Designing an antibody against a bacterial carboxymuconolactone decarboxylase-like protein

The target is a bacterial carboxymuconolactone decarboxylase-like domain-containing protein, possibly a single domain of it: MGEQTALNQKRMELLKKFRSAAPDFMAAEFGVLQKVYSEGALAVKVKRLMSLAIALRAGCINCILSQTQYALDAGATREEILETIEVVVAMSGTTGIAESLRVIEYLDEQGKL

The starting antibody Fv, numbered sequentially along each chain: VH: QVQLQESGPGLVAPSQSLSITCTVSGFSLTDYIINWVRQPPGKGLEWLGMILRNGDTYYNSALKSRLSISKDNSKSQVFLKMNSLHTDDTARYYCARVYGDEKDYWGQGTTVTVSS VL: DIVLTQSPASLSASVGETVTITCRASGNEYIDLAWYQQKQGKSPQLLVYYADDLADGVPSRFSGSGSGTQYSLKINSLQPDDFGSYYCQHRQAPSTFGGGTKLEIK

The two are predicted to dock like this:
């Protein structure tokens, strides 16, 4: 199992534990996410690519992995993910490149690079 | 042992209100979320709403204007109320402890018939 | 709210066959996608939660899979006790159920 894939699986296991520990809080949080990530003026795919860009700018490992997978699930192509990275790099420079290497490795592990 | 039991009116006339009580044992309502689910005869399961540990509620958006869920933690009771009944509200009504847990607990359900 | 579209609505199969039931979600955030079995006149029983976690006491011939908008329940080597109705549910707030699948003996 690839390193990024294993980290994403650990993230999901820990999220289950957090939800069990704080069910009321997590119910409210997931309610917000349900409203955000539905079809509207922007397609869900576009919202997930925006979220990936935000995660890359923040340098959040768990967010980068989750938003990459959510973008793939919403039908984002390899090219669309790479263009999203290009926007991040334009706004963030070398830091954007460095953070985006995690996306490159994750896509490679999934056979989608 | 975790148990949930629904108690309701059986037969109710259209336009009136439904009240069902879920009595729980084996756990505290301050620790767990409770869901309400119904099933019309021969049809599928329909989620009605939930009440959180702190008393906050969420409802099925199609039914929200007619539903109210409340609880009394000290009596181990959760209450479902539905106003302005129609005949298609005829169903088996369940309370359940199913939110986020690896094991679910359902009541036996209580049948409510809405008929003139 | 997320809509869950479950298919097929009904399915006939023989003992020993493998069947797959699908559930499509209208949104794609991570959700606690559960599968339930319901026998005539009984309360639903949990089979799978978080898409692919098997509930306690459920035989390993049941398995869940999927992510994003597409989820499946697979039942290998059907047994006589497996016939009944199956439902998917996302167990987040607010919640919803799929329309159900009736699995009948051929």
């Amino acid at each position: 199992m690839g390193e990024q894939t294993a980290l994403n699986q650990k993230r999901m296991e820990l999220l289950k534990k957090f939800r069990s520990a704080a069910p009321d809080f997590m119910a409210a949080e997931f309610g917000v996410l349900q409203k955000v990530y539905s079809e509207g003026a922007l397609a869900v795919k576009v919202k997930r690519l925006m979220s990936l860009a935000i995660a890359l700018r923040a340098g959040c490992i768990n967010c980068i992995l989750s938003q990459t997978q959510y973008a793939l699930d919403a039908g984002a192509t390899r090219e669309e993910i790479l263009e999203t990275i290009e926007v991040v790099v334009a706004m963030s420079g070398t830091t954007g490149i460095a953070e985006s290497l995690r996306v490159i490795e994750y896509l490679d592990e999934q056979g989608k690079l | 042992q975790v148990q949930l039991q629904e108690s309701g009116p059986g037969l109710v006339a259209p336009s009136q209100s439904l009240s069902i009580t879920c009595t729980v044992s084996g756990f505290s309502l301050t620790d767990y979320i409770i869901n309400w689910v119904r099933q019309p005869p021969g049809k599928g399961l329909e989620w009605l709403g939930m009440i959180l540990r702190n008393g906050d509620t969420y409802y099925n958006s199609a039914l929200k204007s007619r539903l109210s869920i409340s609880k009394d933690n000290s009596k181990s009771q959760v209450f479902l109320k539905m106003n302005s009944l129609h005949t298609d509200d005829t169903a088996r009504y369940y309370c359940a402890r199913v939110y986020g847990d690896e094991k679910d607990y359902w009541g036996q359900g209580t049948t409510v018939t809405v008929s003139s | 709210d997320i809509v869950l579209t479950q298919s097929p609505a009904s399915l006939s199969a023989s003992v020993g066959e493998t069947v797959t039931i699908t559930c499509r979600a209208s949104g794609n955030e991570y959700i606690d996608l559960a599968w339930y079995q319901q026998k005539q006149g009984k309360s639903p029983q949990l089979l799978v939660y978080y898409a692919d976690d098997l509930a306690d006491g459920v035989p390993s011939r049941f398995s869940g899979s999927g992510s994003g908008t597409q989820y499946s329940l697979k039942i290998n080597s059907l047994q006589p006790d497996d016939f009944g109705s199956y439902y998917c549910q996302h167990r987040q707030a607010p919640s919803t159920f799929g329309g159900g699948t009736k699995l009948e003996i051929k």

Every structure and binding outcome here is a computed prediction, and none has been measured.

Step 1. Predicted affinity after heavy-chain Y99R stands far below that of the starting design. Heavy-chain Tyr99, in CDR-H3, packs against target Arg19 and Pro23, whereas arginine only grazes target Ser20. The swap probably costs a broad ring surface suited to both partners, while bringing a positive charge near the target's own arginine. The starting design remains the current lead.

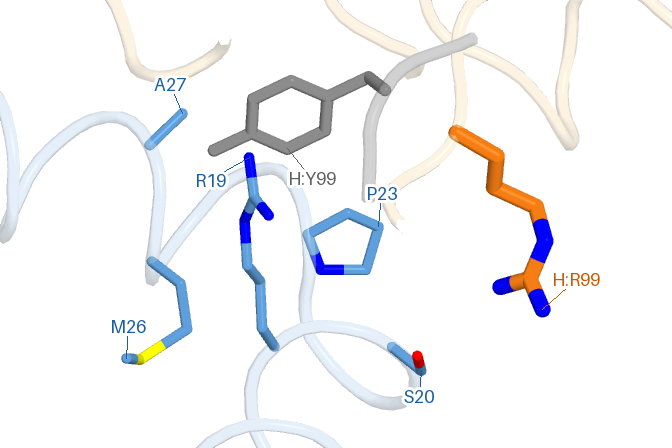
Heavy-chain Y99R near target Arg19, Ser20 and Pro23, with the old side chain in gray, the new one in orange and target residues in blue. The close-ups each come from a single predicted structure, whose polar contacts are dashed; the text goes by what most predictions agree on, which may be fewer bonds.

Step 2. Applied to this binder, light-chain G27P+Y50T is predicted to be detrimental to binding. In CDR-L1, Gly27 hardly reaches the target, while proline packs against target Asp73 and Ala74. In CDR-L2, threonine stays against target Lys16 but lacks the hydrogen bond from Tyr50 to target Arg19. New contacts appear, including a salt bridge from light-chain Asp52 to target Lys16, but light-chain Asn28 and Ser67 lose their hydrogen bonds to the target. Either substitution could be responsible, and neither is kept.

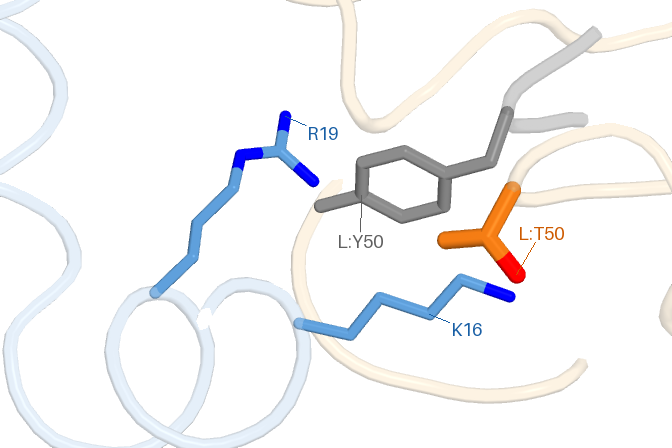
Light-chain Y50T beside target Lys16 and Arg19.

Step 3. The thing to know about heavy-chain L52Y+G100R is that it greatly weakens the modelled interaction. Leu52 in CDR-H2 rests on target Asp24 and Ala27, and Gly100 in CDR-H3 skims target Arg19 and Ser20. With both enlarged, the antibody binds in a different pose: the tyrosine meets target Glu39 and Ala43, and the arginine hydrogen-bonds to target Lys35 and Ser38, close to the like charge of target Lys47. The original fit may have no room for one or both larger side chains. The pair is dropped.

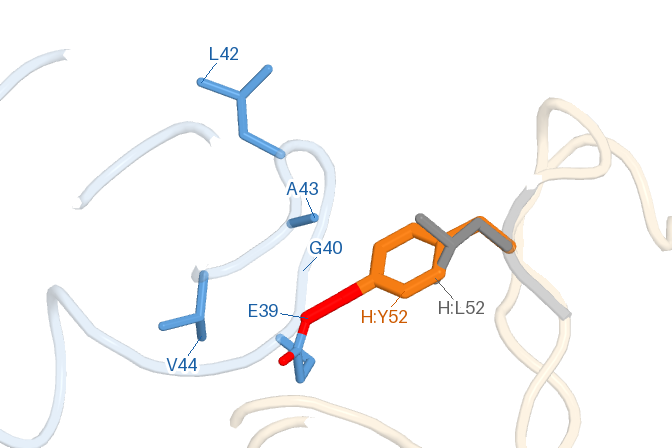
Heavy-chain L52Y near target Glu39 and Ala43, with the old binder laid onto the new pose.

Step 4. Carrying light-chain N28Q+D32L, the binder is predicted to be severely impaired relative to the current lead. Both positions lie in CDR-L1, where Asn28 hydrogen-bonds to target Arg48 and the backbone of target Tyr70, and Asp32 forms a salt bridge with target Arg19. Leucine cannot pair with that charge, and glutamine shifts the amide farther out. The variant has no reliable placement on the target, so its contacts cannot be read, and both substitutions are discarded.

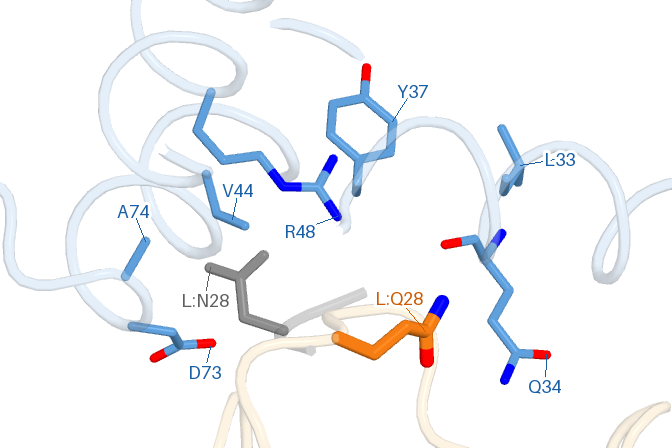
Light-chain N28Q with target residues including Tyr37, Arg48 and Asp73.

Step 5. Given light-chain Q92N+P94Y, the variant is expected to surpass the current lead in binding. In CDR-L3, Gln92 packs on target Phe30; asparagine keeps that contact and adds packing on target Gln34 and a backbone hydrogen bond with target Arg19. Tyr94 retains the proline's backbone hydrogen bond with target Gln34 and also covers that residue and target Gly31. Glycine leaves a helix surface exposed, which plausibly suits a flat ring. Although light-chain Ile2 and Ser67 lose contacts, this pair becomes the current lead, with the credit undivided between them.

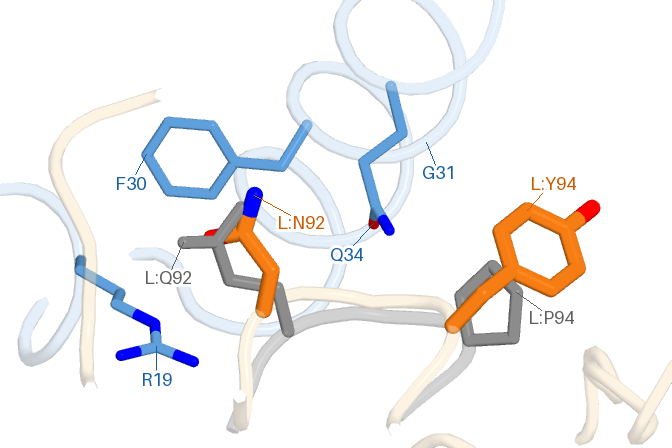
Light-chain Q92N+P94Y beside target Arg19, Phe30, Gly31 and Gln34.

Step 6. Light-chain D32E+Y94L sharply weakens predicted affinity. Glu32 preserves the aspartate's packing and salt bridge with target Arg19. Leu94 keeps the backbone hydrogen bond with target Gln34 but gives up the tyrosine's packing on target Gly31 and Gln34. That is the visible loss, though the longer acid may also fit less comfortably. The current lead stays.

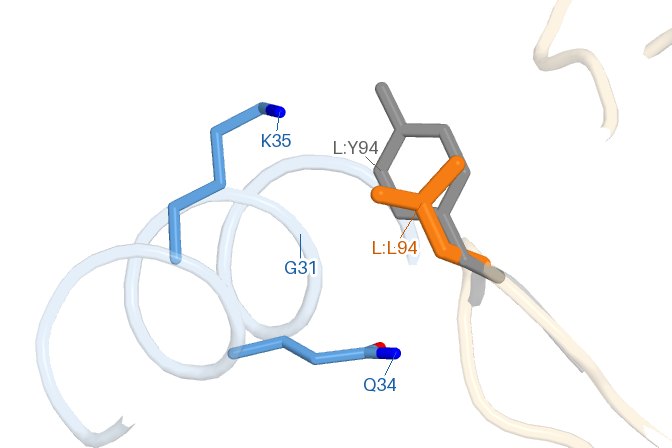
Light-chain Y94L near target Gly31, Gln34 and Lys35.

Step 7. Computed affinity after heavy-chain Y58V stands below that of the current lead. Tyr58 in CDR-H2 only brushes target Ala27 and Ala28, and valine makes no consistent contact. So light a touch hardly explains the drop, though the ring might help support neighboring binder residues. Tyrosine is retained.

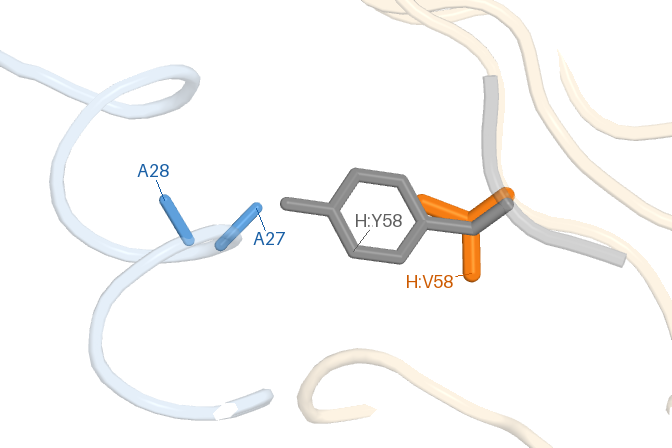
Heavy-chain Y58V near target Ala27 and Ala28.

Step 8. Heavy-chain L52R is predicted to be highly detrimental to binding. Arginine forms a salt bridge with target Asp24 and trades the leucine's packing on target Ala27 for Ala28. Around it, heavy-chain Ile33 and Arg53 come off target Pro23, and heavy-chain Asn54 loses its backbone hydrogen bond with target Asp24. The longer side chain seems to disturb the surrounding fit by more than a salt bridge can repay, so Leu52 stays.

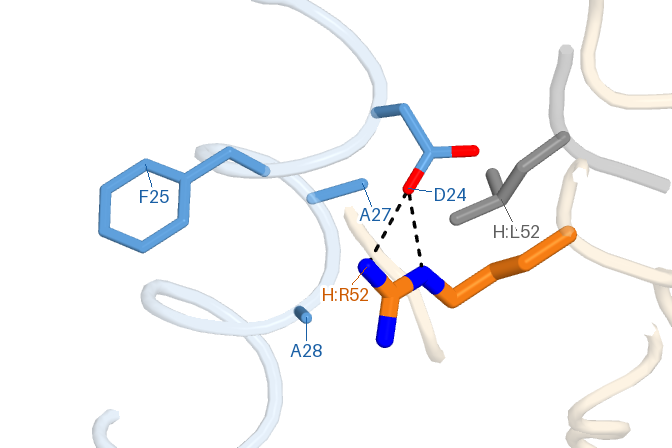
Heavy-chain L52R beside target Asp24, Ala27 and Ala28.

Step 9. The thing to know about light-chain A93T is that it strengthens the predicted interaction. Ala93 in CDR-L3 packs on target Ala27 and Phe30. Threonine packs on target Ala27 and Gly31, hydrogen-bonds to the backbone of both, and preserves the backbone hydrogen bond with target Gln34. These small target residues leave their main chain accessible, which likely rewards a short side chain bearing a hydroxyl. Packing on target Phe30 fades at both light-chain 92 and 93, while heavy-chain Asn54 gains packing on target Asp24. A93T joins the current lead.

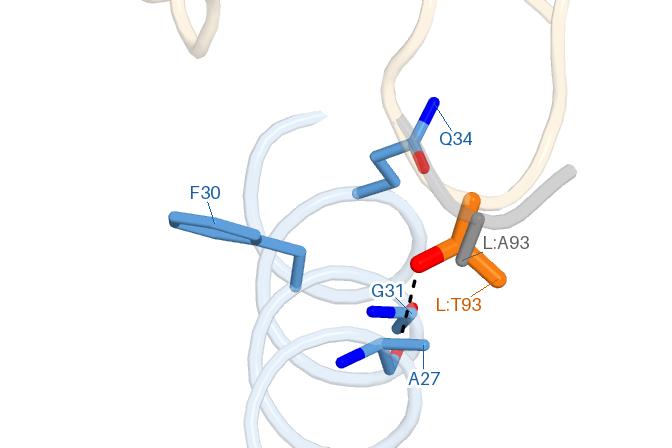
Light-chain A93T beside target Ala27, Phe30, Gly31 and Gln34.

Step 10. Carrying light-chain Y94L, now on its own, the binder is impaired in modelled binding. Tyr94 by this point covers target Gly31, Gln34 and Lys35, and leucine keeps only the backbone hydrogen bond with Gln34. This isolates the tyrosine's value and suggests that the ring's packing matters. The drop is smaller than in step 6, hinting that D32E also hurt there, although the leads differ. Tyr94 stays.

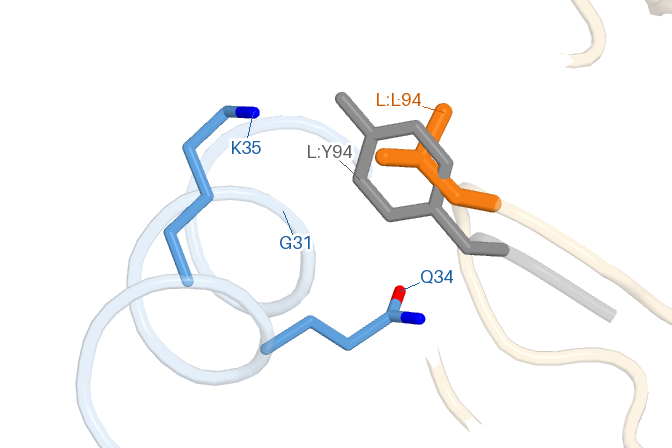
Light-chain Y94L alongside target Gly31, Gln34 and Lys35.

Step 11. Given heavy-chain N54S, the variant is expected to roughly equal the current lead. Both residues make a backbone hydrogen bond from CDR-H2 with target Asp24, and serine replaces the asparagine's packing there with another hydrogen bond. The exchange looks even, and it is not carried forward.

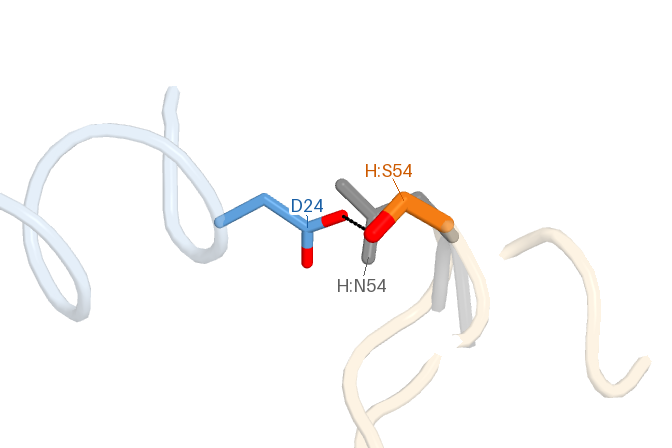
Heavy-chain N54S beside target Asp24.

Step 12. Light-chain E29W leaves predicted affinity about as it is. Glu29 in CDR-L1 lies at the fringe of target Tyr37, Arg48 and Tyr70, and tryptophan is similarly distant from target Leu33, Tyr37 and Tyr70. A large ring apparently earns little without close packing. Glu29 remains.

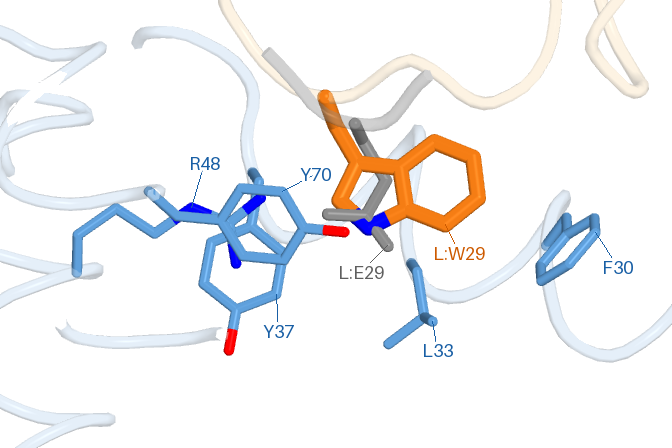
Light-chain E29W near target Leu33, Tyr37, Arg48 and Tyr70.

Step 13. Predicted affinity after light-chain Y50D+N92Q stands below that of the current lead. Asp50 still packs on target Lys16 and replaces the tyrosine's hydrogen bond to target Arg19 with a salt bridge, but heavy-chain Tyr99 loses its own hydrogen bond to that arginine. Restoring Gln92 turns the asparagine's packing on target Gln34 into a glancing touch. Either loss could outweigh the new charge pair, and neither substitution is adopted.

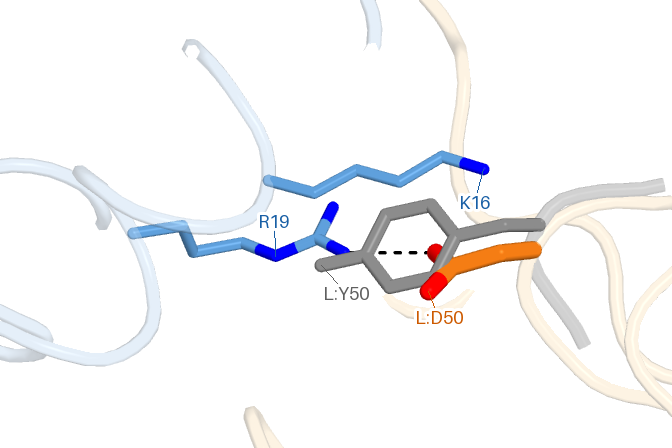
Light-chain Y50D beside target Lys16 and Arg19.

Step 14. Heavy-chain L52K + light-chain I31M is predicted to be detrimental to binding. Lysine maintains the leucine's packing on target Asp24 and Ala27 and adds a hydrogen bond to the Asp24 backbone. Heavy-chain Tyr99 gains a hydrogen bond to the backbone of target Ala27, while heavy-chain Asn54 loses its packing on Asp24. Neither residue at light-chain 31, in CDR-L1, steadily touches the target. The contacts offer no clear explanation, though holding a charge in the leucine's place may be costly. The pair is set aside.

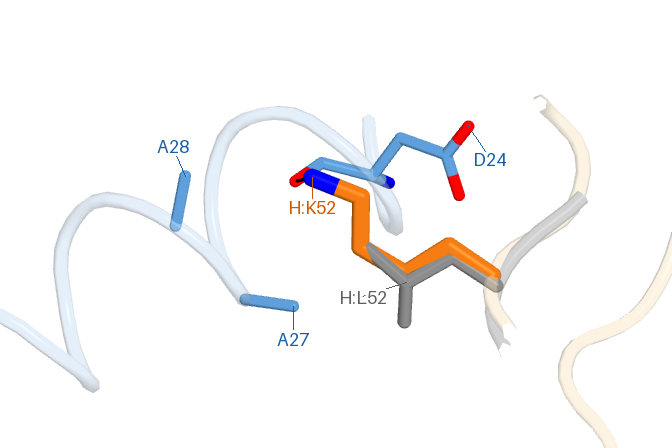
Heavy-chain L52K beside target Asp24, Ala27 and Ala28.

Step 15. The thing to know about light-chain A55E is that it strengthens the computed interaction. Neither alanine nor glutamate at this CDR-L2 position makes a lasting target contact. The differences appear in CDR-L1: Asn28 gains a backbone hydrogen bond with target Arg48 and a hydrogen bond to target Asp73 while losing the one to target Tyr70, and Glu29 gains one to target Gln34. The effect seems indirect, and the contacts do not show how it arises. This variant becomes the current lead.

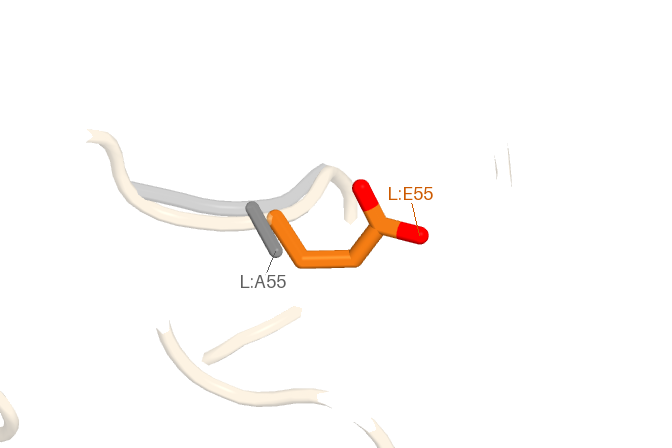
Light-chain A55E, with no target residue close enough to be drawn.

The best design overall carries light-chain A55E+Q92N+A93T+P94Y and an unchanged heavy chain. It is predicted to bind far better than the start, with a confidently modelled interface: VH: QVQLQESGPGLVAPSQSLSITCTVSGFSLTDYIINWVRQPPGKGLEWLGMILRNGDTYYNSALKSRLSISKDNSKSQVFLKMNSLHTDDTARYYCARVYGDEKDYWGQGTTVTVSS VL: DIVLTQSPASLSASVGETVTITCRASGNEYIDLAWYQQKQGKSPQLLVYYADDLEDGVPSRFSGSGSGTQYSLKINSLQPDDFGSYYCQHRNTYSTFGGGTKLEIK

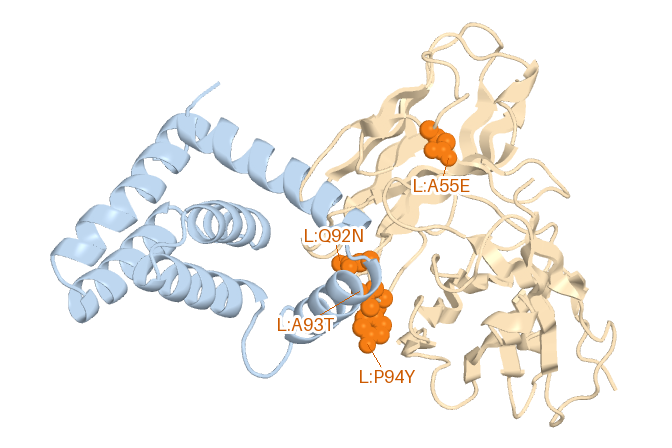
The final complex, with the target in pale blue, the binder in pale orange and side chains that differ from the start as orange spheres.

The predictions favor a binder that fits closely along the target's helical surface from Lys16 to Lys35. Over target Ala27, Gly31, Gln34 and Lys35, they favor a small hydroxyl-bearing threonine at light-chain 93 and an aromatic tyrosine at 94, with Asn92 alongside. Around target Lys16 and Arg19, the preferred arrangement combines the rings of heavy-chain Tyr99 and light-chain Tyr50 with the short acids of light-chain Asp32 and Asp53. At target Pro23, Asp24 and Ala27, it uses compact hydrophobic heavy-chain Ile33 and Leu52, with Arg53 supplying the salt bridge and either asparagine or serine at 54. Light-chain Asn28 provides polar contacts to target Arg48 and Asp73. Heavy-chain Tyr58 and light-chain Glu55 are also favored, despite little or no direct contact.

The predictions argue against shrinking the interface tyrosines, putting arginine at heavy-chain 99, or placing a longer or bulkier side chain at heavy-chain 52. They also caution against trading an existing close fit for a new salt bridge, since the variants here that gain one at the substituted position lose neighboring contacts and are expected to bind less well.